Nanobody substitutions against a Fis family transcriptional regulator

The site on this Fis family transcriptional regulator posed a problem of mixed chemistry. A helix and the neighboring strands presented aliphatic and aromatic side chains among glutamates and lysines, so a binder had to cover nonpolar surface without leaving charged groups short of water or a partner.

Target sequence: MRKSDKKVENLIIGVLTEVCEDTLKDYDGFLWVTHTVKFTSFPQSLKIICVFETDQYRANFFKGEGHQHVSTVIQKAFNKVGVSLKSASKQISYDIKY

Starting nanobody: QVQLVESGGGLVQTGGSLRLSCAASGRTFSIETMGWFRQAPGKEREFVSSIILGIGRTFYANSVKGRFTISRDNAKNTVYLQMNSLKAEDTAVYYCAAHDGIDVRRLLGEEDLYWGQGTQVTVSS

Computed backbone of the complex, before any changes:
Amino acid sequence: MRKSDKKVENLIIGVLTEVCEDTLKDYDGFLWVTHTVKFTSFPQSLKIICVFETDQYRANFFKGEGHQHVSTVIQKAFNKVGVSLKSASKQISYDIKY
Amino acid sequence: QVQLVESGGGLVQTGGSLRLSCAASGRTFSIETMGWFRQAPGKEREFVSSIILGIGRTFYANSVKGRFTISRDNAKNTVYLQMNSLKAEDTAVYYCAAHDGIDVRRLLGEEDLYWGQGTQVTVSS
Repeated sequence: MRKSDKKVENLIIGVLTEVCEDTLKDYDGFLWVTHTVKFTSFPQSLKIICVFETDQYRANFFKGEGHQHVSTVIQKAFNKVGVSLKSASKQISYDIKY
Repeated sequence: QVQLVESGGGLVQTGGSLRLSCAASGRTFSIETMGWFRQAPGKEREFVSSIILGIGRTFYANSVKGRFTISRDNAKNTVYLQMNSLKAEDTAVYYCAAHDGIDVRRLLGEEDLYWGQGTQVTVSS
């Protein structure tokens, strides 16, 4: 991993930690957030995965407009560090713990 | 897929110090958080400390704050737990744990973590 890639990785983790502590932890059934990225095509390659305990918690999250809110929060959080996510809502997925 | 190996446990007197190490090997590139849990005989396993590897943010159980310090050496894929001012109540098997995500509660189900084999810490007077 190049030093520049490590800086990008640390930046992503820092933003997601803030989003997790400020926003995601308050949604019922939310467990953790993780990501994947191809550094050569960051930021468009960034994928963010929010994991819920059960499908019912994930379904309740969507009923409560959680996706719209979380997408906005994540986009704003990345903007603070100079990263524009033009398709934030398409770069976030929601999974369940198996 | 990920193997964790603890070392540094042993017998120490009250007030003493020990340093635990946990080396990670295998497919470690996805691991975002590492930490320590402990289990005393007859008790449930409890969270001790964790660190988010990429940014170095640390978390501690209230019972160990000010006495224990978690740190990392990302080049060696290793985390450390410096344990000072040890008390009899710190006697336990200490387990290293790893996770591929950032958790919100530090209360993950045990099947969600990679675990080490454990290292015994015994604090005697």

All structures and binding changes here were predicted by computer, and none was measured in an experiment. Residues are numbered sequentially along each chain, without an antibody numbering scheme. Each mutant was made from the baseline, meaning the best nanobody up to that point.

The first mutant combined H99V, D103I and G109Q in CDR3 and was predicted to bind far more weakly than the start. Binder His99 had rested against target Trp32, while binder Asp103 and Gly109 had only grazed the surface. The mutant could not be placed reliably, so losing the histidine ring was only one possible cause.

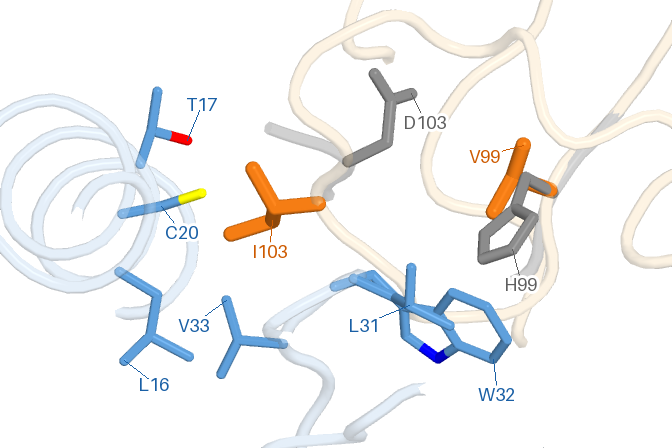
D103I and H99V are overlaid on the earlier pose, with old side chains gray, new ones orange and target residues, including Cys20, Leu31 and Trp32, blue. Dashes in these pictures mark polar contacts in a single prediction; the discussion ignores those that don't recur across predictions.

With I102W alone, predicted affinity fell sharply. This CDR3 isoleucine had lain against Leu16, Thr17 and Cys20 of the target helix while forming a backbone-to-backbone hydrogen bond with target Val33. No dependable complex emerged with tryptophan. Its indole was probably too large to fit beside the helix while the backbone stayed paired with the strand.

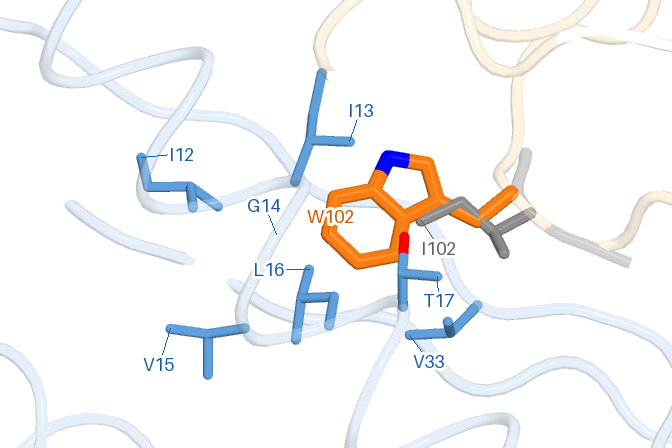
I102W is overlaid on the earlier pose near target Ile13, Leu16, Thr17 and Val33.

The CDR3 substitutions D100E, V104L and R105Y also produced a large predicted loss. Binder Asp100 had made a backbone hydrogen bond to target Thr34, binder Val104 had covered target Cys20, and binder Arg105 had made only glancing contact. Longer side chains at 100 and 104 may have crowded the loop, but the modelled arrangement was too uncertain to tell.

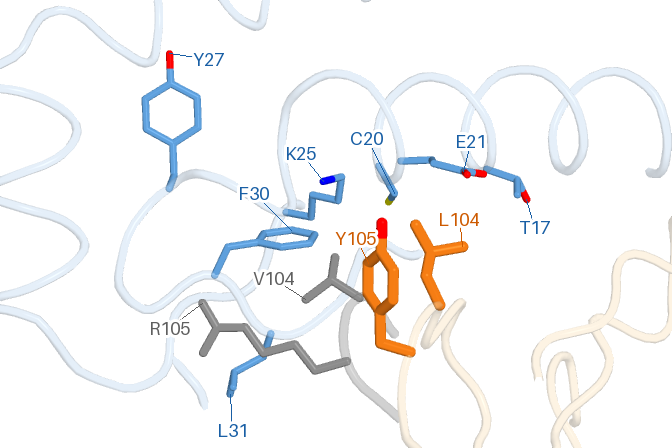
V104L and R105Y are shown with target Cys20, Glu21, Lys25 and Phe30.

A mutant carrying E32T in CDR1, I55M in CDR2 and L108F in CDR3 underperformed in silico. Threonine removed a negative charge near target Glu9 and met target Ile13, and phenylalanine reached target Trp32. Methionine kept the isoleucine's contacts with target Gly14 and Thr17 but lost Ile13, and the hydrogen bond from binder Asp100 to target Thr34 disappeared. Those losses may have outweighed the new packing.

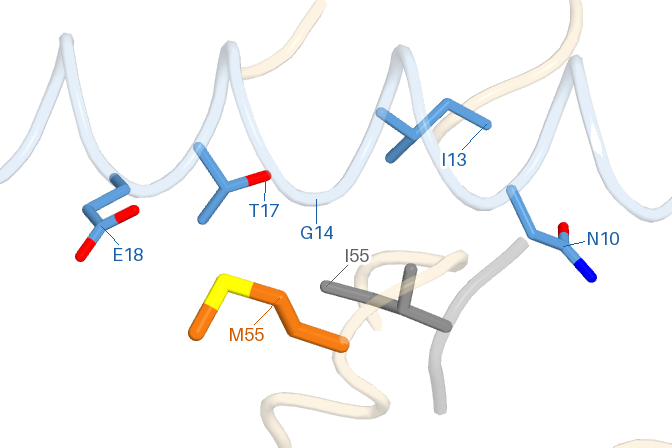
I55M is shown beside target Ile13, Gly14 and Thr17.

Computed binding went down steeply with G54K and R57I in CDR2 plus D112E in CDR3. In the baseline, binder Arg57 and Asp112 had formed salt bridges with target Glu21 and Lys97, respectively, and binder Gly54 had skimmed target Asn10 and Ile13. Isoleucine could not replace the arginine's charge, a plausible cost, although there was no trustworthy structure in which to check it.

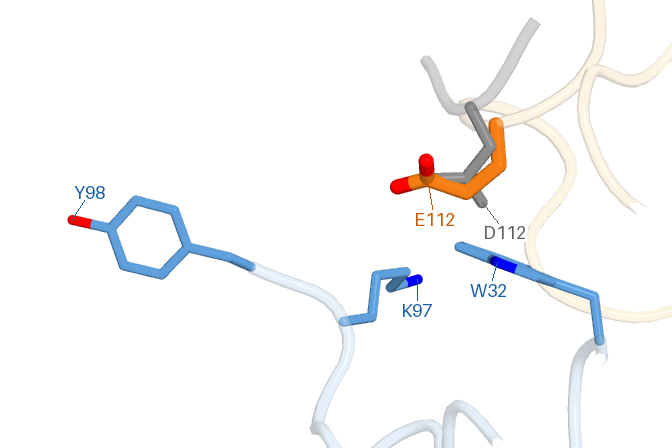
D112E is shown with target Trp32, Lys97 and Tyr98.

Together, G101D, L108P and G109D in CDR3 left the nanobody predicted to bind much more weakly. All three original residues had made only faint contact, with binder Gly101 lying along target Trp32 to Thr34. The mutant's placement was unresolved. Replacing two glycines and adding a proline restricts a backbone, so the loop may have lost access to its binding shape.

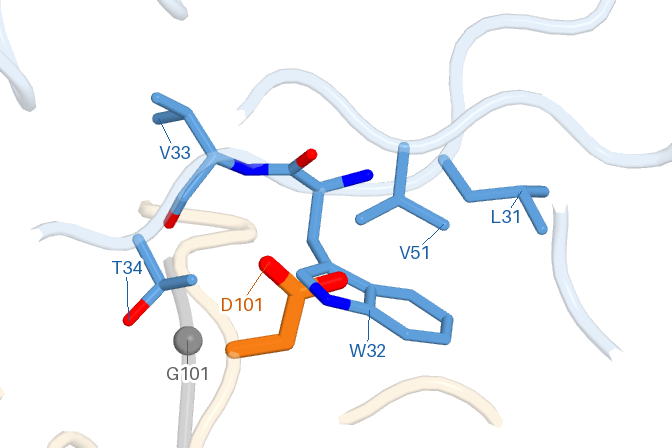
G101D is overlaid on the earlier pose beside target Trp32, Val33 and Thr34.

With F59Y in CDR2 and L108R in CDR3, predicted affinity rose, and this mutant became the baseline. Binder Phe59 had scarcely reached target Glu21, whereas tyrosine lay against it and formed a hydrogen bond, as suits a hydroxyl beside a carboxylate. Binder Arg108 found no consistent partner. Elsewhere, binder Asp103 settled against target Trp32, while hydrogen bonds to target Thr34 and His35 were lost. The tyrosine offered the simplest explanation, but the pair was not tested separately.

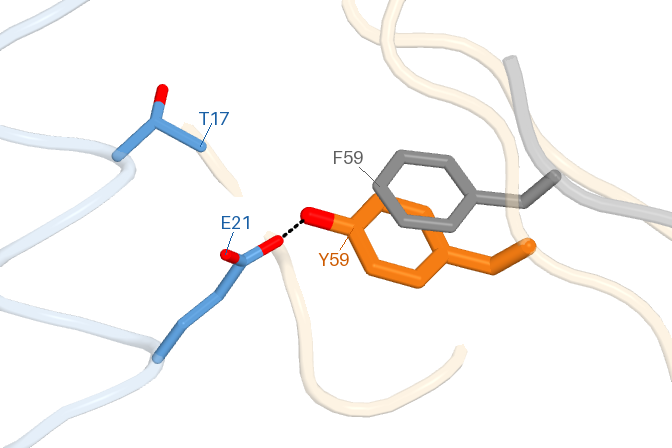
F59Y is shown with target Thr17 and Glu21.

The single substitution Y59Q caused a large predicted loss. Glutamine hardly reached target Glu21, giving up both the tyrosine's packing and its hydrogen bond, and added CDR3 contacts with target Lys97 did not compensate. Polarity alone seemed insufficient here, probably because the ring supplied both surface and the reach to position a donor.

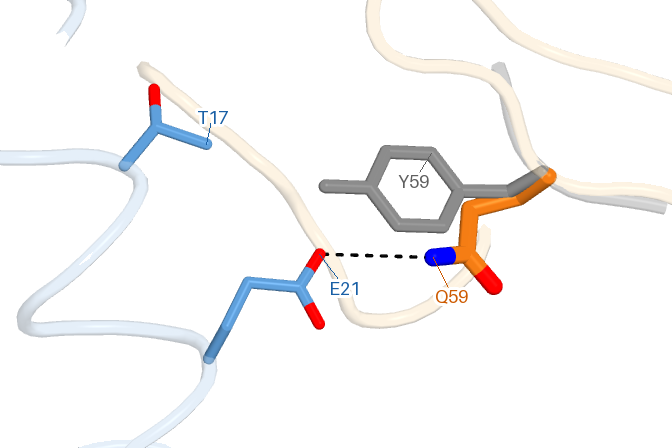
Y59Q is shown with target Thr17 and Glu21.

The CDR3 mutant D103Q was predicted to bind more tightly and was carried forward. Both side chains leaned on target Trp32, but a neutral amide is generally less costly than a carboxylate to shield from water against an aromatic ring, which may explain the gain. Binder Ile52 and Arg57 also picked up contacts with target Thr17, and binder Asp112 a salt bridge to target Lys97, although binder Arg105 left target Phe30.

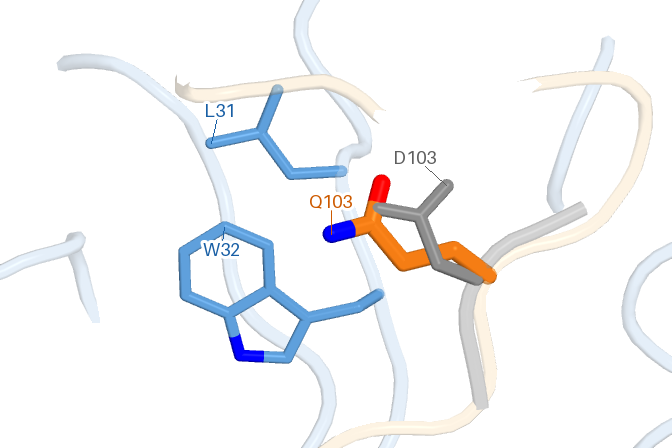
D103Q is shown beside target Leu31 and Trp32.

Combining I102Y, E111K and D112E in CDR3 sent computed binding far down. Binder Ile102 had nestled against target Ile13, Leu16 and Thr17, and binder Glu111 and Asp112 had both paired with target Lys97. No credible binding geometry remained. A bulky ring at 102 and a positive charge facing the target lysine were both reasonable suspects.

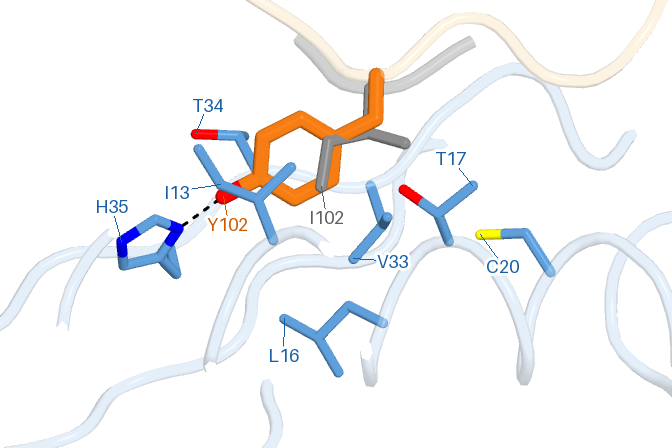
I102Y is shown among target Ile13, Leu16, Thr17 and Val33.

The mutant with E32G, R57K and D112M, one in each CDR, underperformed badly in silico. Lysine preserved the salt bridge to target Glu21 but not the arginine's contact with target Thr17. Glycine gave up target Ile13, and methionine kept neither of the aspartate's partners, target Trp32 and Lys97. Binder Glu111 lost its salt bridge too, suggesting that the damage was spread across the interface.

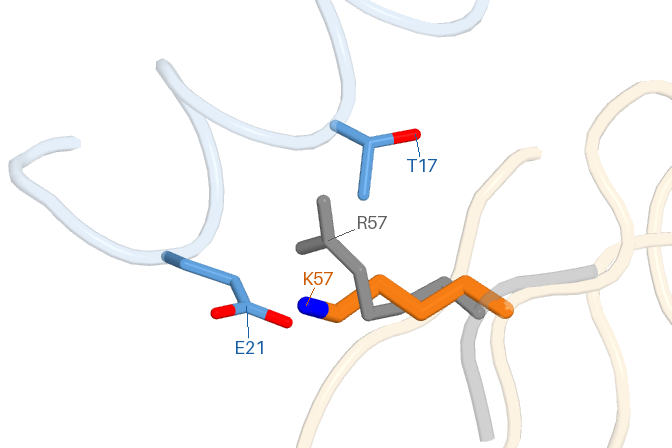
R57K is shown with target Thr17 and Glu21.

Predicted affinity fell a long way with I52L in CDR2 and V104D and R108K in CDR3. In this baseline, the original residues had touched target Thr17, Cys20 with Glu21, and Leu31, respectively. The mutant gave no reliable complex. Aspartate at 104 would have put a negative charge beside target Glu21, a likely penalty that was not isolated.

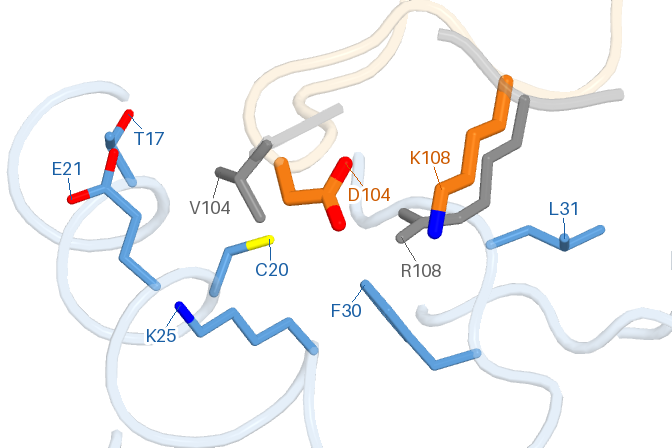
V104D and R108K are shown with target Cys20, Glu21 and Leu31.

G54A and Y59L in CDR2, with V104I in CDR3, brought a heavy predicted loss. Alanine gained contact with target Ile13, but leucine lost the tyrosine's hold on target Glu21, and isoleucine did not retain the valine's contacts with target Cys20 and Glu21. Two supports on the same stretch of helix had gone together, which probably mattered more than the added contact.

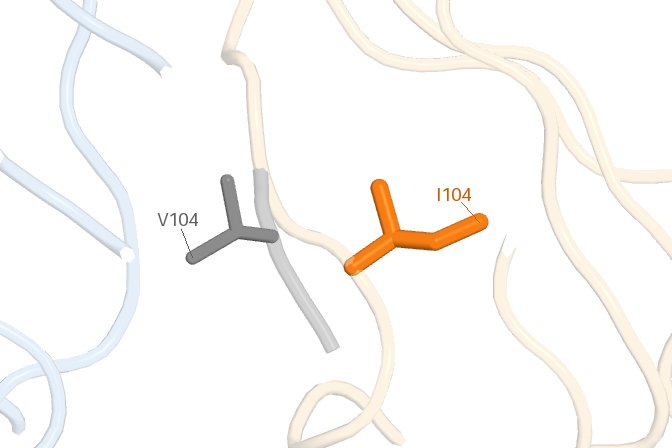
V104I is shown with the old binder overlaid on the new pose and no target residue near enough to draw.

E32K in CDR1, with L53T and G54A in CDR2, outperformed the baseline in silico, and all three were kept. Lysine maintained contact with target Ile13 while removing the like-charge pairing with target Glu9, though no salt bridge appeared. The alanine methyl also met Ile13, and binder position 53 had no steady partner before or after. Binder Ile52 and Ile55 lost some packing. Charge relief and the methyl may have helped, but each had also occurred in losing combinations, so neither guaranteed a gain.

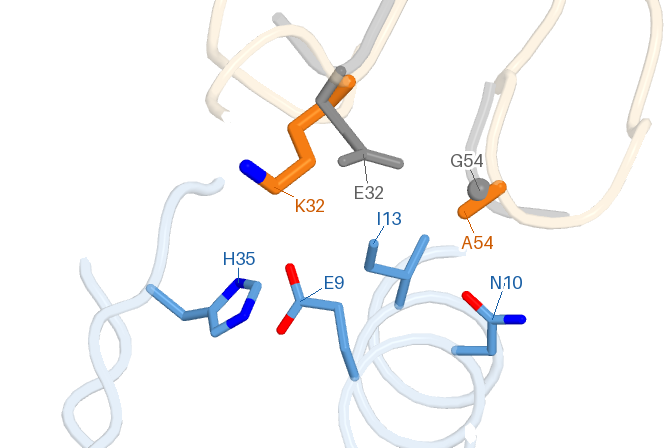
E32K and G54A are shown with target Glu9, Asn10, Ile13 and His35.

Computed binding went up with R105G, E111D and D112L in CDR3, making this the new baseline. The shorter binder Asp111 kept the salt bridge to target Lys97 and added packing against target Leu31 and Trp32. Glycine and leucine gave up contacts with target Lys25 and Lys97, respectively. Binder Glu110 gained a backbone hydrogen bond to that same Lys97, and binder Arg108 left target Leu31 to pair with target Glu53, despite approaching the lysine's positive charge. The gain seemed to reflect a rearrangement of this whole segment.

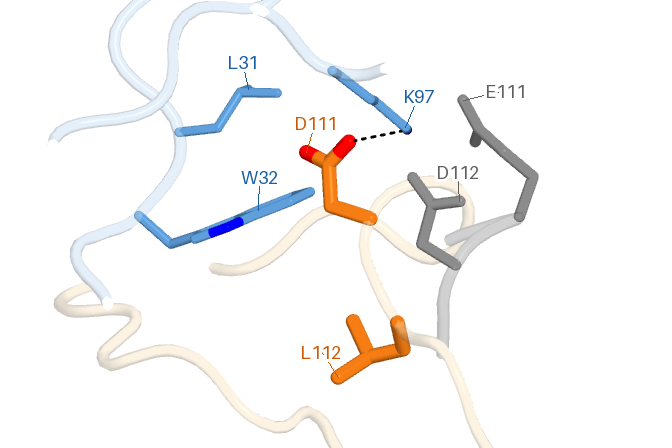
E111D and D112L are shown near target Leu31, Trp32 and Lys97, with the old binder overlaid on the new pose.

The CDR3 mutant with H99T, G101K and V104P was predicted to bind far more weakly. Threonine lost the histidine's contact with target Trp32, although lysine now lay against target Trp32 and Thr34. Proline touched target Thr17 and Cys20 instead of Cys20 and Glu21, and binder Arg57 lost its packing against the helix. The new contacts apparently could not replace the old ones.

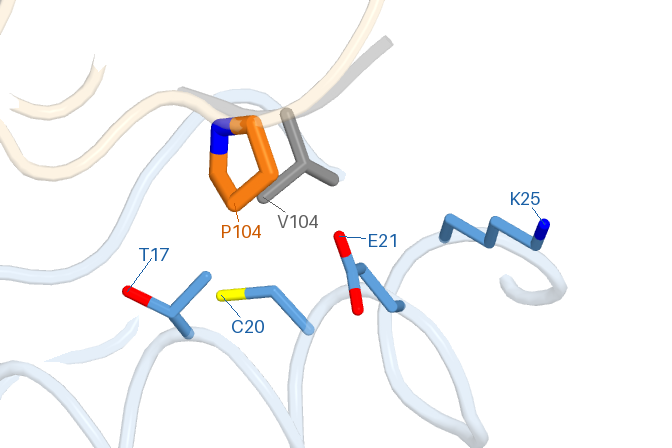
V104P is shown with target Thr17, Cys20, Glu21 and Lys25.

The best design overall carried E32K, L53T, G54A, F59Y, D103Q, R105G, L108R, E111D and D112L. It was predicted to bind far more tightly than the start, and its interface was modelled with confidence.

Final sequence: QVQLVESGGGLVQTGGSLRLSCAASGRTFSIKTMGWFRQAPGKEREFVSSIITAIGRTYYANSVKGRFTISRDNAKNTVYLQMNSLKAEDTAVYYCAAHDGIQVGRLRGEDLLYWGQGTQVTVSS

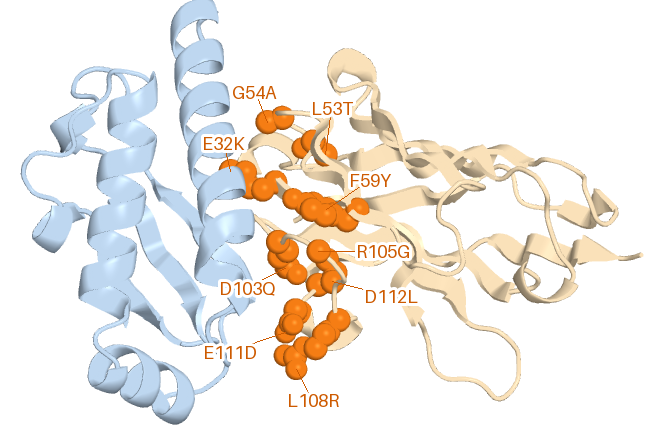
The whole final complex is shown with the target pale blue, the binder pale orange and side chains that differ from the start as orange spheres.

Taken together, the predictions favored a binder that engaged both the helix and the strands. At the center they favored aliphatic Ile102, against target Ile13, Leu16 and Thr17 with its backbone bonded to target Val33, and compact Val104 over target Cys20. Target Glu21 was best served by the charge of binder Arg57 and the ring and hydroxyl of binder Tyr59, and target Trp32 by binder His99 and neutral Gln103. Single substitutions supported the choices at 59, 102 and 103, while the rest were inferred from combinations.

Around that core, the favored design placed its Lys32 and Ala54 against target Ile13, its Ile55 over target Gly14 and Thr17, its acidic Asp111 at target Lys97 and its Arg108 at target Glu53. The predictions argued against a large aromatic at binder position 102 and against trading away the tyrosine at 59. More tentatively, they disfavored replacing binder Arg57, His99, Gly101 or Val104, or reversing the charge at 111.